Designing a minibinder against SUS1

The starting design is a 91-residue helical minibinder aimed at the transcription and mRNA export factor SUS1 from Kickxellaceae.

Starting design: VKEAIEEILKNIPKMSDKEVEKAGKIIEKLVEEAMNDESLSLEEKLELIAQELLFMILAGGHKWSAKKTKKIAKKVLDYFKGGGGGKKKKQ

Target: MASETTGIREELLRRFIESGERERLQEILRSKLHTSGWQDRVKDKCQKTIHESDEAADKLTVDNIAEQVTPYARTIVPEDIKAEILEDIRAFIYRALPENDS

This is the structural model for those sequences.
């Protein structure tokens, strides 16, 4: 049992995707970002970026603003969200194991 | 191996899309090699798989955050061009 681990990675990855768990956890990540105020902080950074620009308003593009703001948006994701998702993944793995109590 | 994956996971926010893609291939290879390492316990192997699965979720978030930022930027820019906020003088 404990020594037979070949193929278990492939089975767990397959189940993670096919069971819908990957999609569920991705949605949880997005939901937790929303409740953390992530969208408002990104909005504020966008506004600041526009106000600090010397470009005429009709020359500003969505892509230009997004390129400047996206690195910031990625760095402000809370670490506790990552830890919570990891615990959910650990629980998934133990539910997916074909194992009997001894 | 665990330490290498943990470092990658910590640095995802600073990565480009290309770097995230490369990191995924590195993690896949490291975890595959670890599955064949008989010195590792089942618990250790399962933890490495958990880290690989966490990477999948965070890589999706990395991609999603760029898409969402672009949507937010569009809304803010549309408001700005609609006459809100300060005007820029250009010459």
């Amino acid at each position: 049992m404990a020594s037979e681990t070949t193929g278990i990675r492939e089975e767990l990855l397959r189940r993670f995707i096919e069971s819908g768990e990957r999609e569920r956890l991705q949605e949880i990540l997005r939901s937790k970002l929303h409740t953390s105020g992530w969208q408002d902080r990104v909005k504020d950074k966008c506004q600041k970026t526009i106000h600090e620009s010397d470009e005429a308003a009709d020359k500003l593009t969505v892509d230009n603003i997004a390129e400047q703001v996206t690195p910031y948006a990625r760095t402000i994701v809370p670490e506790d969200i990552k830890a919570e998702i990891l615990e959910d993944i650990r629980a998934f793995i133990y539910r997916a194991l074909p194992e009997n109590d001894s | 191996v665990k330490e290498a994956i943990e470092e990658i996971l910590k640095n995802i926010p600073k990565m480009s899309d290309k770097e995230v893609e490369k990191a995924g291939k590195i993690i896949e290879k490291l975890v595959e090699e670890a599955m064949n390492d008989e010195s590792l316990s089942l618990e250790e192997k399962l933890e490495l798989i958990a880290q690989e699965l966490l990477f999948m979720i965070l890589a999706g978030g990395h991609k999603w955050s760029a898409k969402k930022t672009k949507k937010i930027a569009k809304k803010v820019l549309d408001y700005f061009k609609g006459g809100g906020g300060g005007k820029k003088k250009k010459q």

The binder's long third helix supplies most of the interface. Its L53, L54 and I57 lie against a hydrophobic patch around target F16, I85 and I89, its middle passes target W38 and R74, and its A73, V76 and L77 meet the surface around target C46, I50 and V62. The second helix touches target R9.

All structures and changes in binding here are computational predictions, not measurements. Each step alters the incumbent, the best design so far, and its substitutions are carried forward only if the variant is predicted to do better.

Step 1. Q: How is the variant with L54F and W64Y predicted to fare against the starting design? A: It fares better and becomes the incumbent. Binder F54 keeps leucine's contacts with target I85, L86 and I89 and also reaches K82. Binder Y64 still lies against target R30 and L33 but leaves W38. Fuller coverage of the hydrophobic patch by the phenyl ring is a plausible reason, though either substitution could be responsible.

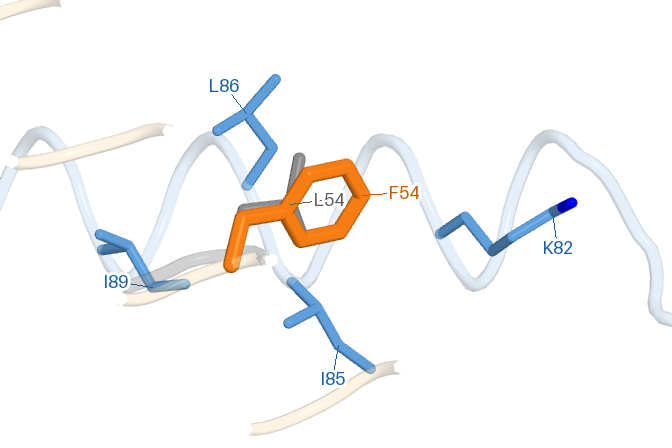
L54F beside target K82, I85, L86 and I89, with the old side chain gray, the new one orange and target residues blue. These views use one predicted model apiece and draw its polar contacts as dashes; a bond that most other predictions lack is treated as absent in the text.

Step 2. Q: Weaker or stronger in the model: the binder with F54T and K70M? A: Weaker. The small, polar threonine retains only target L86, giving up K82, I85 and I89. Methionine at binder position 70 still touches target V62 and A66 but cannot form lysine's salt bridge with D63. Both losses may contribute.

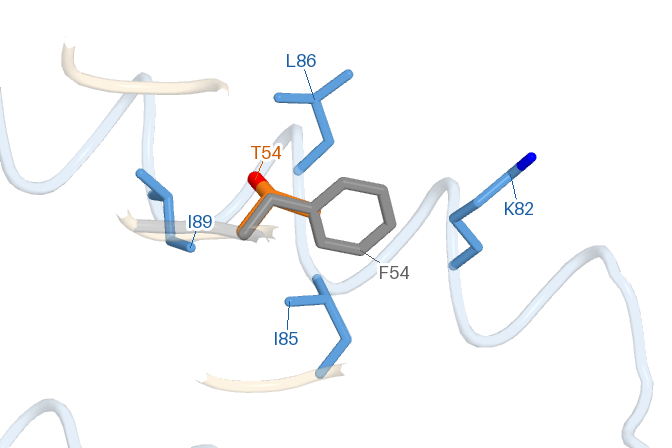
F54T beside target K82, I85, L86 and I89.

Step 3. Q: After E47N and A73H, is the binder expected to bind more or less avidly? A: Far less avidly, it seems. The neutral asparagine loses the salt bridge to target R90. Histidine trades target A66 for C46 while staying against I65, and nearby binder K70, L77 and K81 each lose a contact. A bulky ring may disturb the seating of this end of the helix, compounding the missing charge pair.

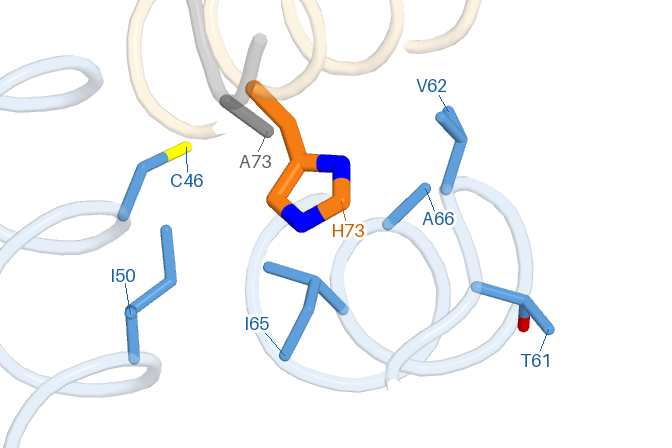
A73H among target C46, I50, V62, I65 and A66.

Step 4. Q: Is predicted binding worse or better with K10A, L53M and M56Q? A: Neither; it is about unchanged. Binder position 10 has no lasting contact in either form. Binder M53 adds target L12 to leucine's contacts, while Q56 exchanges packing against target L13 and F16 for a hydrogen bond to R22. Binder E32 also loses its salt bridge to target R9. The gains and losses may cancel.

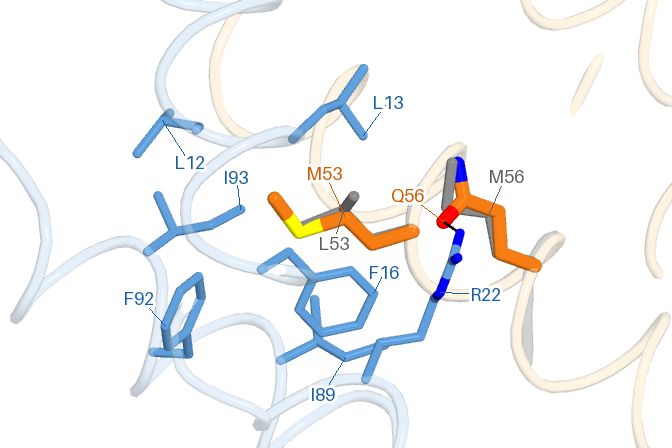
L53M and M56Q with target L12, L13, F16, R22 and I89.

Step 5. Q: How does the variant with E47A and A73I fare in the model? A: It fares worse. Alanine at binder position 47 gives up the salt bridge to target R90. Isoleucine at 73 adds contacts with target C46, V62 and V69, but binder V76 leaves target Q47 and binder K81 loses a hydrogen bond to the target backbone. As in step 3, possible crowding cannot be separated from the lost charge.

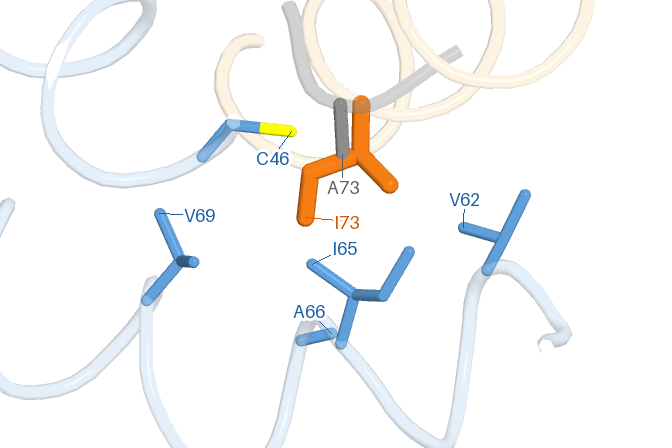
A73I among target C46, V62, I65, A66 and V69.

Step 6. Q: Is computed binding weaker or stronger with E28Q and E52H? A: Neither. Binder position 28 only grazes target R9 before and after. Histidine at 52 loses the salt bridge to target R9 and most of the contact with L13, which suggests that this charge pair contributes little.

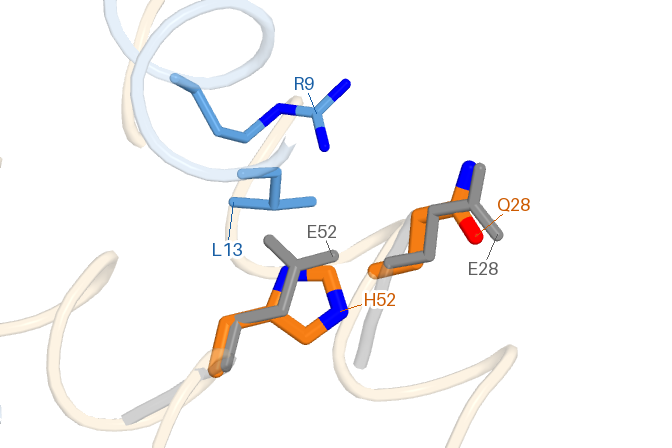
E52H and E28Q near target R9 and L13.

Step 7. Q: After E47D, E52T and S65M, does the modelled binder bind more or less avidly? A: Apparently neither. Aspartate preserves the salt bridge to target R90 despite its shorter reach, whereas threonine lets go of target R9 and L13. Binder M65 settles against target L33, W38, R74 and V77, where serine made only glancing contact, yet the combination brings no net gain.

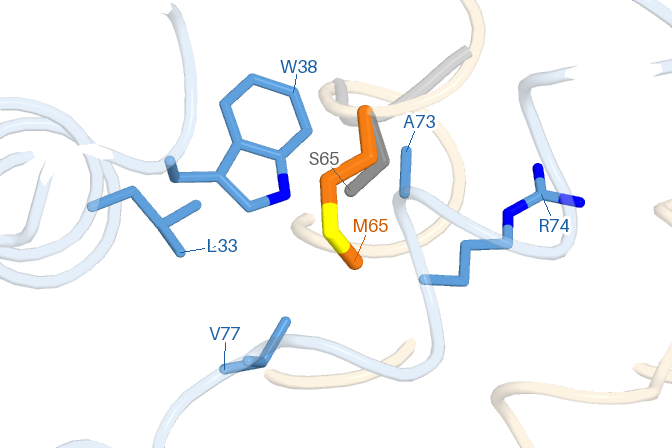
S65M with target L33, W38, A73, R74 and V77.

Step 8. Q: Is binding predicted to be worse or better with L53M, G61L and S65I? A: Better, and this variant becomes the incumbent. Binder M53 gains target L12 and loses F92. Leucine at 61 supplies a side chain where glycine had none, reaching target L29 and V77, and binder I65 rests against target W38, A73 and R74. Burying more nonpolar surface midway along the helix probably helps, although no substitution is tested alone.

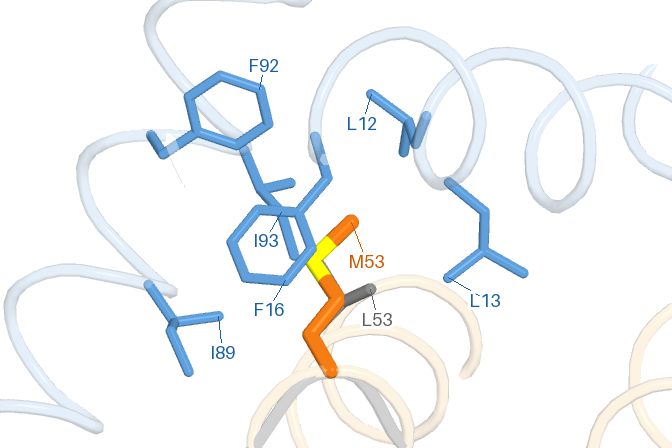
L53M among target L12, L13, F16, I89, F92 and I93.

Step 9. Q: How is the variant with I8F, M56Q and H62F expected to compare with the incumbent? A: It fares worse. Binder position 8 stays off the interface. Glutamine swaps packing against target F16 and I17 for a hydrogen bond to R22. Binder F62 keeps the packing and backbone hydrogen bond with target R74 but loses histidine's side-chain bond. Since M56Q is tolerated in step 4, suspicion leans toward H62F, though the backgrounds differ.

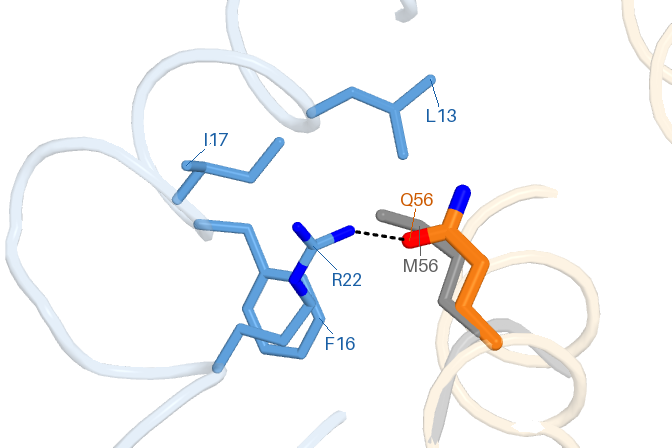
M56Q beside target L13, F16, I17 and R22.

Step 10. Q: Weaker or stronger, by prediction: the binder with I57M and I65V? A: Neither. Methionine stays against target F16 and Q26, exchanging R22 for L25 and I85. Valine meets the same target residues as isoleucine, namely W38, A73 and R74. Both sites seem to accept modest changes of nonpolar shape.

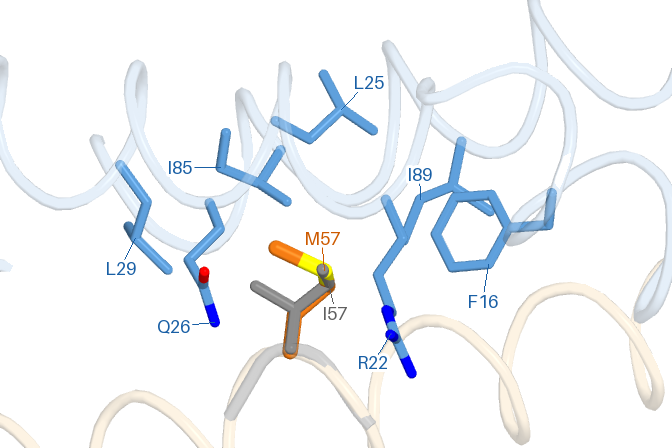
I57M with target F16, R22, L25, Q26 and I85.

Step 11. Q: After L46E and A66K, is the binder predicted to bind more or less avidly? A: Apparently neither; binding looks unchanged. Glutamate still lies against target I93 and L97, though it loses Y94 and sits near the like charge of target E99. Binder position 66 only brushes target T70 and R74 in either form. Perhaps both sites are exposed enough to keep a charge in water.

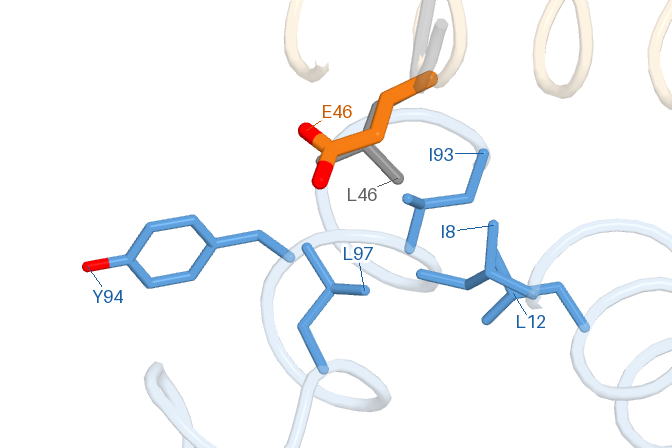
L46E near target I8, L12, I93, Y94 and L97.

Step 12. Q: Is modelled binding worse or better with A50L, M53I and I57F? A: Worse. Leucine makes fuller contact with target L86, I89, R90 and I93, but the branched isoleucine at 53 loses target L12, L13 and I93. Phenylalanine shifts from target F16 and R22 toward L25, L29 and I85. Binder L46, F54 and M56 also shed contacts, suggesting that the redistributed bulk fits this patch less well.

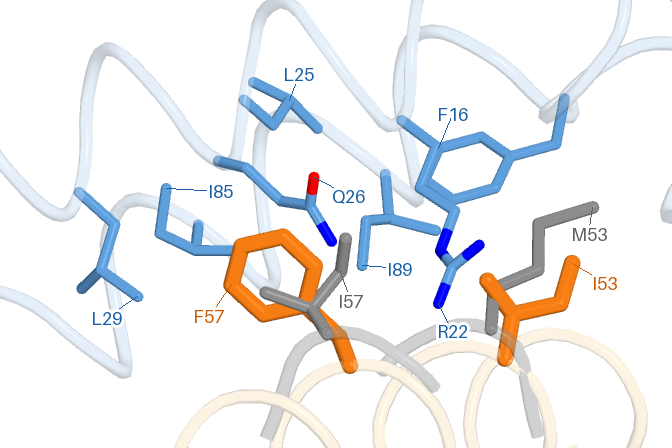
I57F and M53I with target F16, R22, L25, L29, I85 and I89.

Step 13. Q: Briefly, how does the variant with A73L and L77T fare in the prediction? A: It fares worse. Leucine at 73 adds target C46, I50 and V62, while threonine at 77 loses target L60 and T61 and scarcely reaches I50 and V62. Extra bulk at 73 again accompanies a decline, this time with binder E47 intact, but the lost packing at 77 could also explain it.

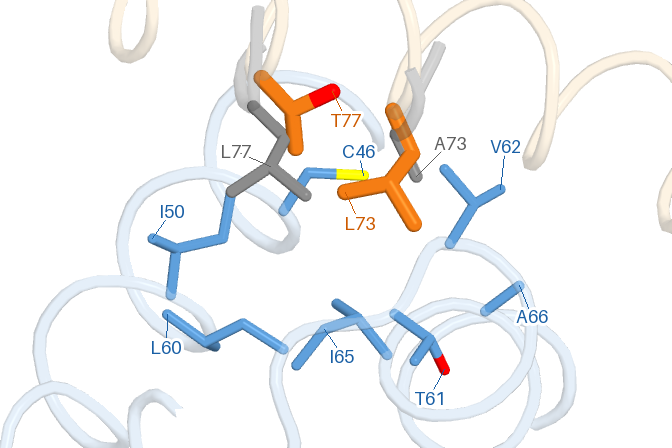
A73L and L77T among target C46, I50, L60, T61 and V62.

Step 14. Q: Is binding expected to be weaker or stronger with E32R, F54M and K68L? A: Neither. Binder position 32 swaps one like-charged neighbour, target E10, for another, R9. Methionine keeps phenylalanine's contacts with target K82, I85, L86 and I89, and leucine touches target W38 as lysine does. Position 54 therefore seems to need nonpolar reach more than an aromatic ring.

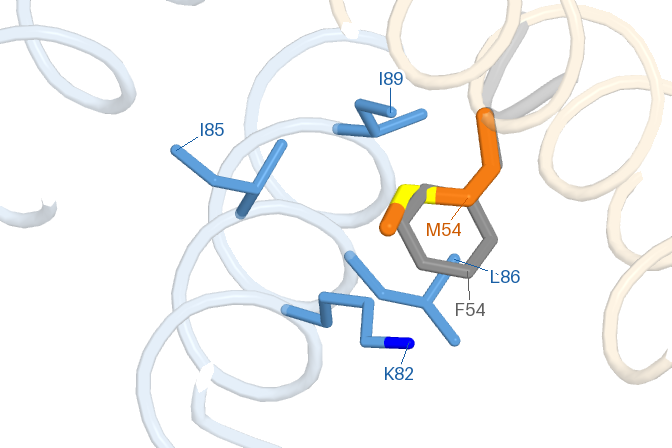
F54M beside target K82, I85, L86 and I89.

Step 15. Q: After I57R and H62E, does the binder bind more or less avidly in the model? A: Less avidly, it seems. Arginine gains a hydrogen bond to target Q26 but brings positive charge close to target R22 and the nonpolar F16 and I85. Glutamate replaces histidine's side-chain hydrogen bond to target R74 with a salt bridge, and binder L61 loses target V77. Repulsion and the cost of burying charge may outweigh the new polar contacts.

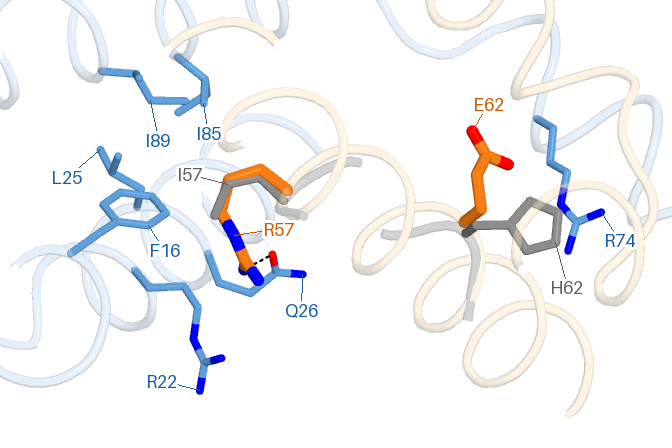
I57R and H62E with target F16, R22, Q26, R74 and I85.

Step 16. Q: Is computed binding worse or better with I65S and T69V? A: Neither; it stays about level. Serine keeps target W38 and replaces packing against target A73 and R74 with a hydrogen bond to R74. Valine trades target V42 for W38 and A66. That serine can return without evident cost hints that G61L matters more than S65I in step 8, unless valine is compensating.

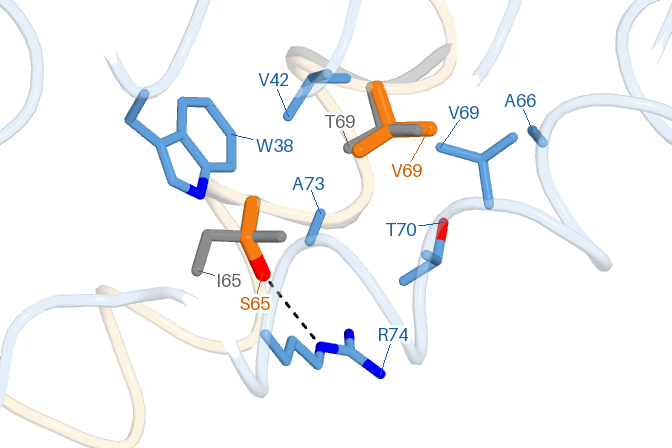
T69V and I65S with target W38, V42, A66, A73 and R74.

Step 17. Q: How is the variant with L46I and L77F predicted to fare against the incumbent? A: About equally. Isoleucine keeps target Y94 and L97 but loses I93. Phenylalanine keeps target L60 and V62, exchanging target I50 and T61 for I65. Set beside step 13, this suggests that binder position 77 suits a large hydrophobic side chain of more than one shape.

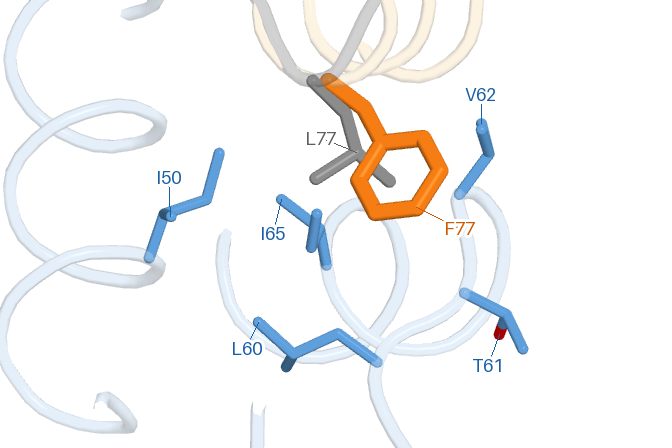
L77F among target I50, L60, T61, V62 and I65.

Step 18. Q: After E32Q, A66G and I72V, is the binder expected to bind more or less avidly? A: Apparently neither. Glutamine removes a like charge near target E10 and rests against R9. Glycine, like alanine, hardly meets target T70 and R74, and valine preserves the contacts with target Q39, V42 and K43. The largely conserved packing is consistent with the level result.

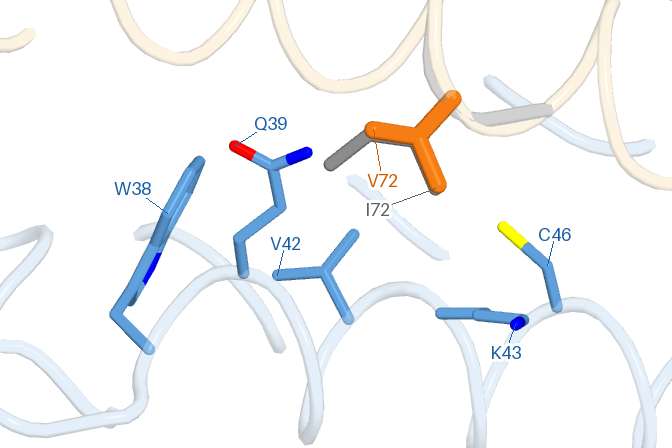
I72V beside target W38, Q39, V42, K43 and C46.

The best design overall is the incumbent from step 8, carrying L53M, L54F, G61L, W64Y and S65I. It is predicted to bind far better than the starting design, and its interface is modelled with confidence.

Final design: VKEAIEEILKNIPKMSDKEVEKAGKIIEKLVEEAMNDESLSLEEKLELIAQEMFFMILAGLHKYIAKKTKKIAKKVLDYFKGGGGGKKKKQ

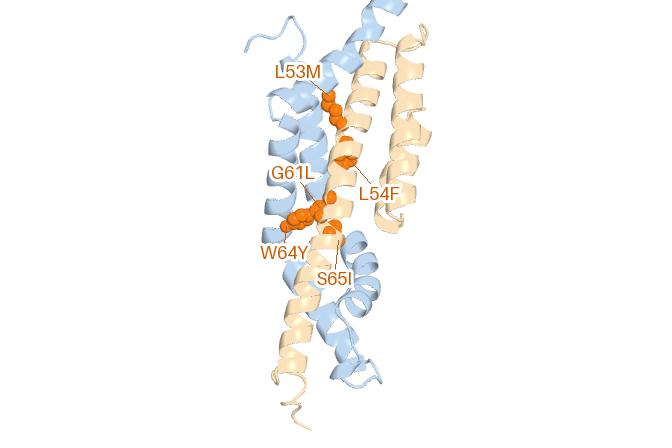
The whole final complex, with the target pale blue, the binder pale orange and the side chains that differ from the start as orange spheres.

The predictions favor a long helix with well-fitted nonpolar side chains along one face. Because substitutions always come in groups here, each positional preference is an inference. Against the target patch around F16, I85 and I89, the favored binder has methionine or leucine at 53, phenylalanine or methionine at 54, and isoleucine or methionine at 57. Leucine at 61 covers target L29 and V77, tyrosine at 64 meets target R30, and position 65 accepts several side chains beside target W38. Near target V62 and I65, the preference is for a small alanine at 73 with leucine or phenylalanine at 77.

Among polar contacts, the predictions favor keeping an acidic residue at binder position 47 for target R90, histidine at 62 for target R74, and possibly lysine at 70 for target D63. Salt bridges to target R9 appear dispensable. The changes to avoid are those that accompany weaker predicted binding: threonine at 54 or 77, a larger side chain at 73, loss of the charge at 47, arginine at 57, and the combined reshaping of A50L, M53I and I57F.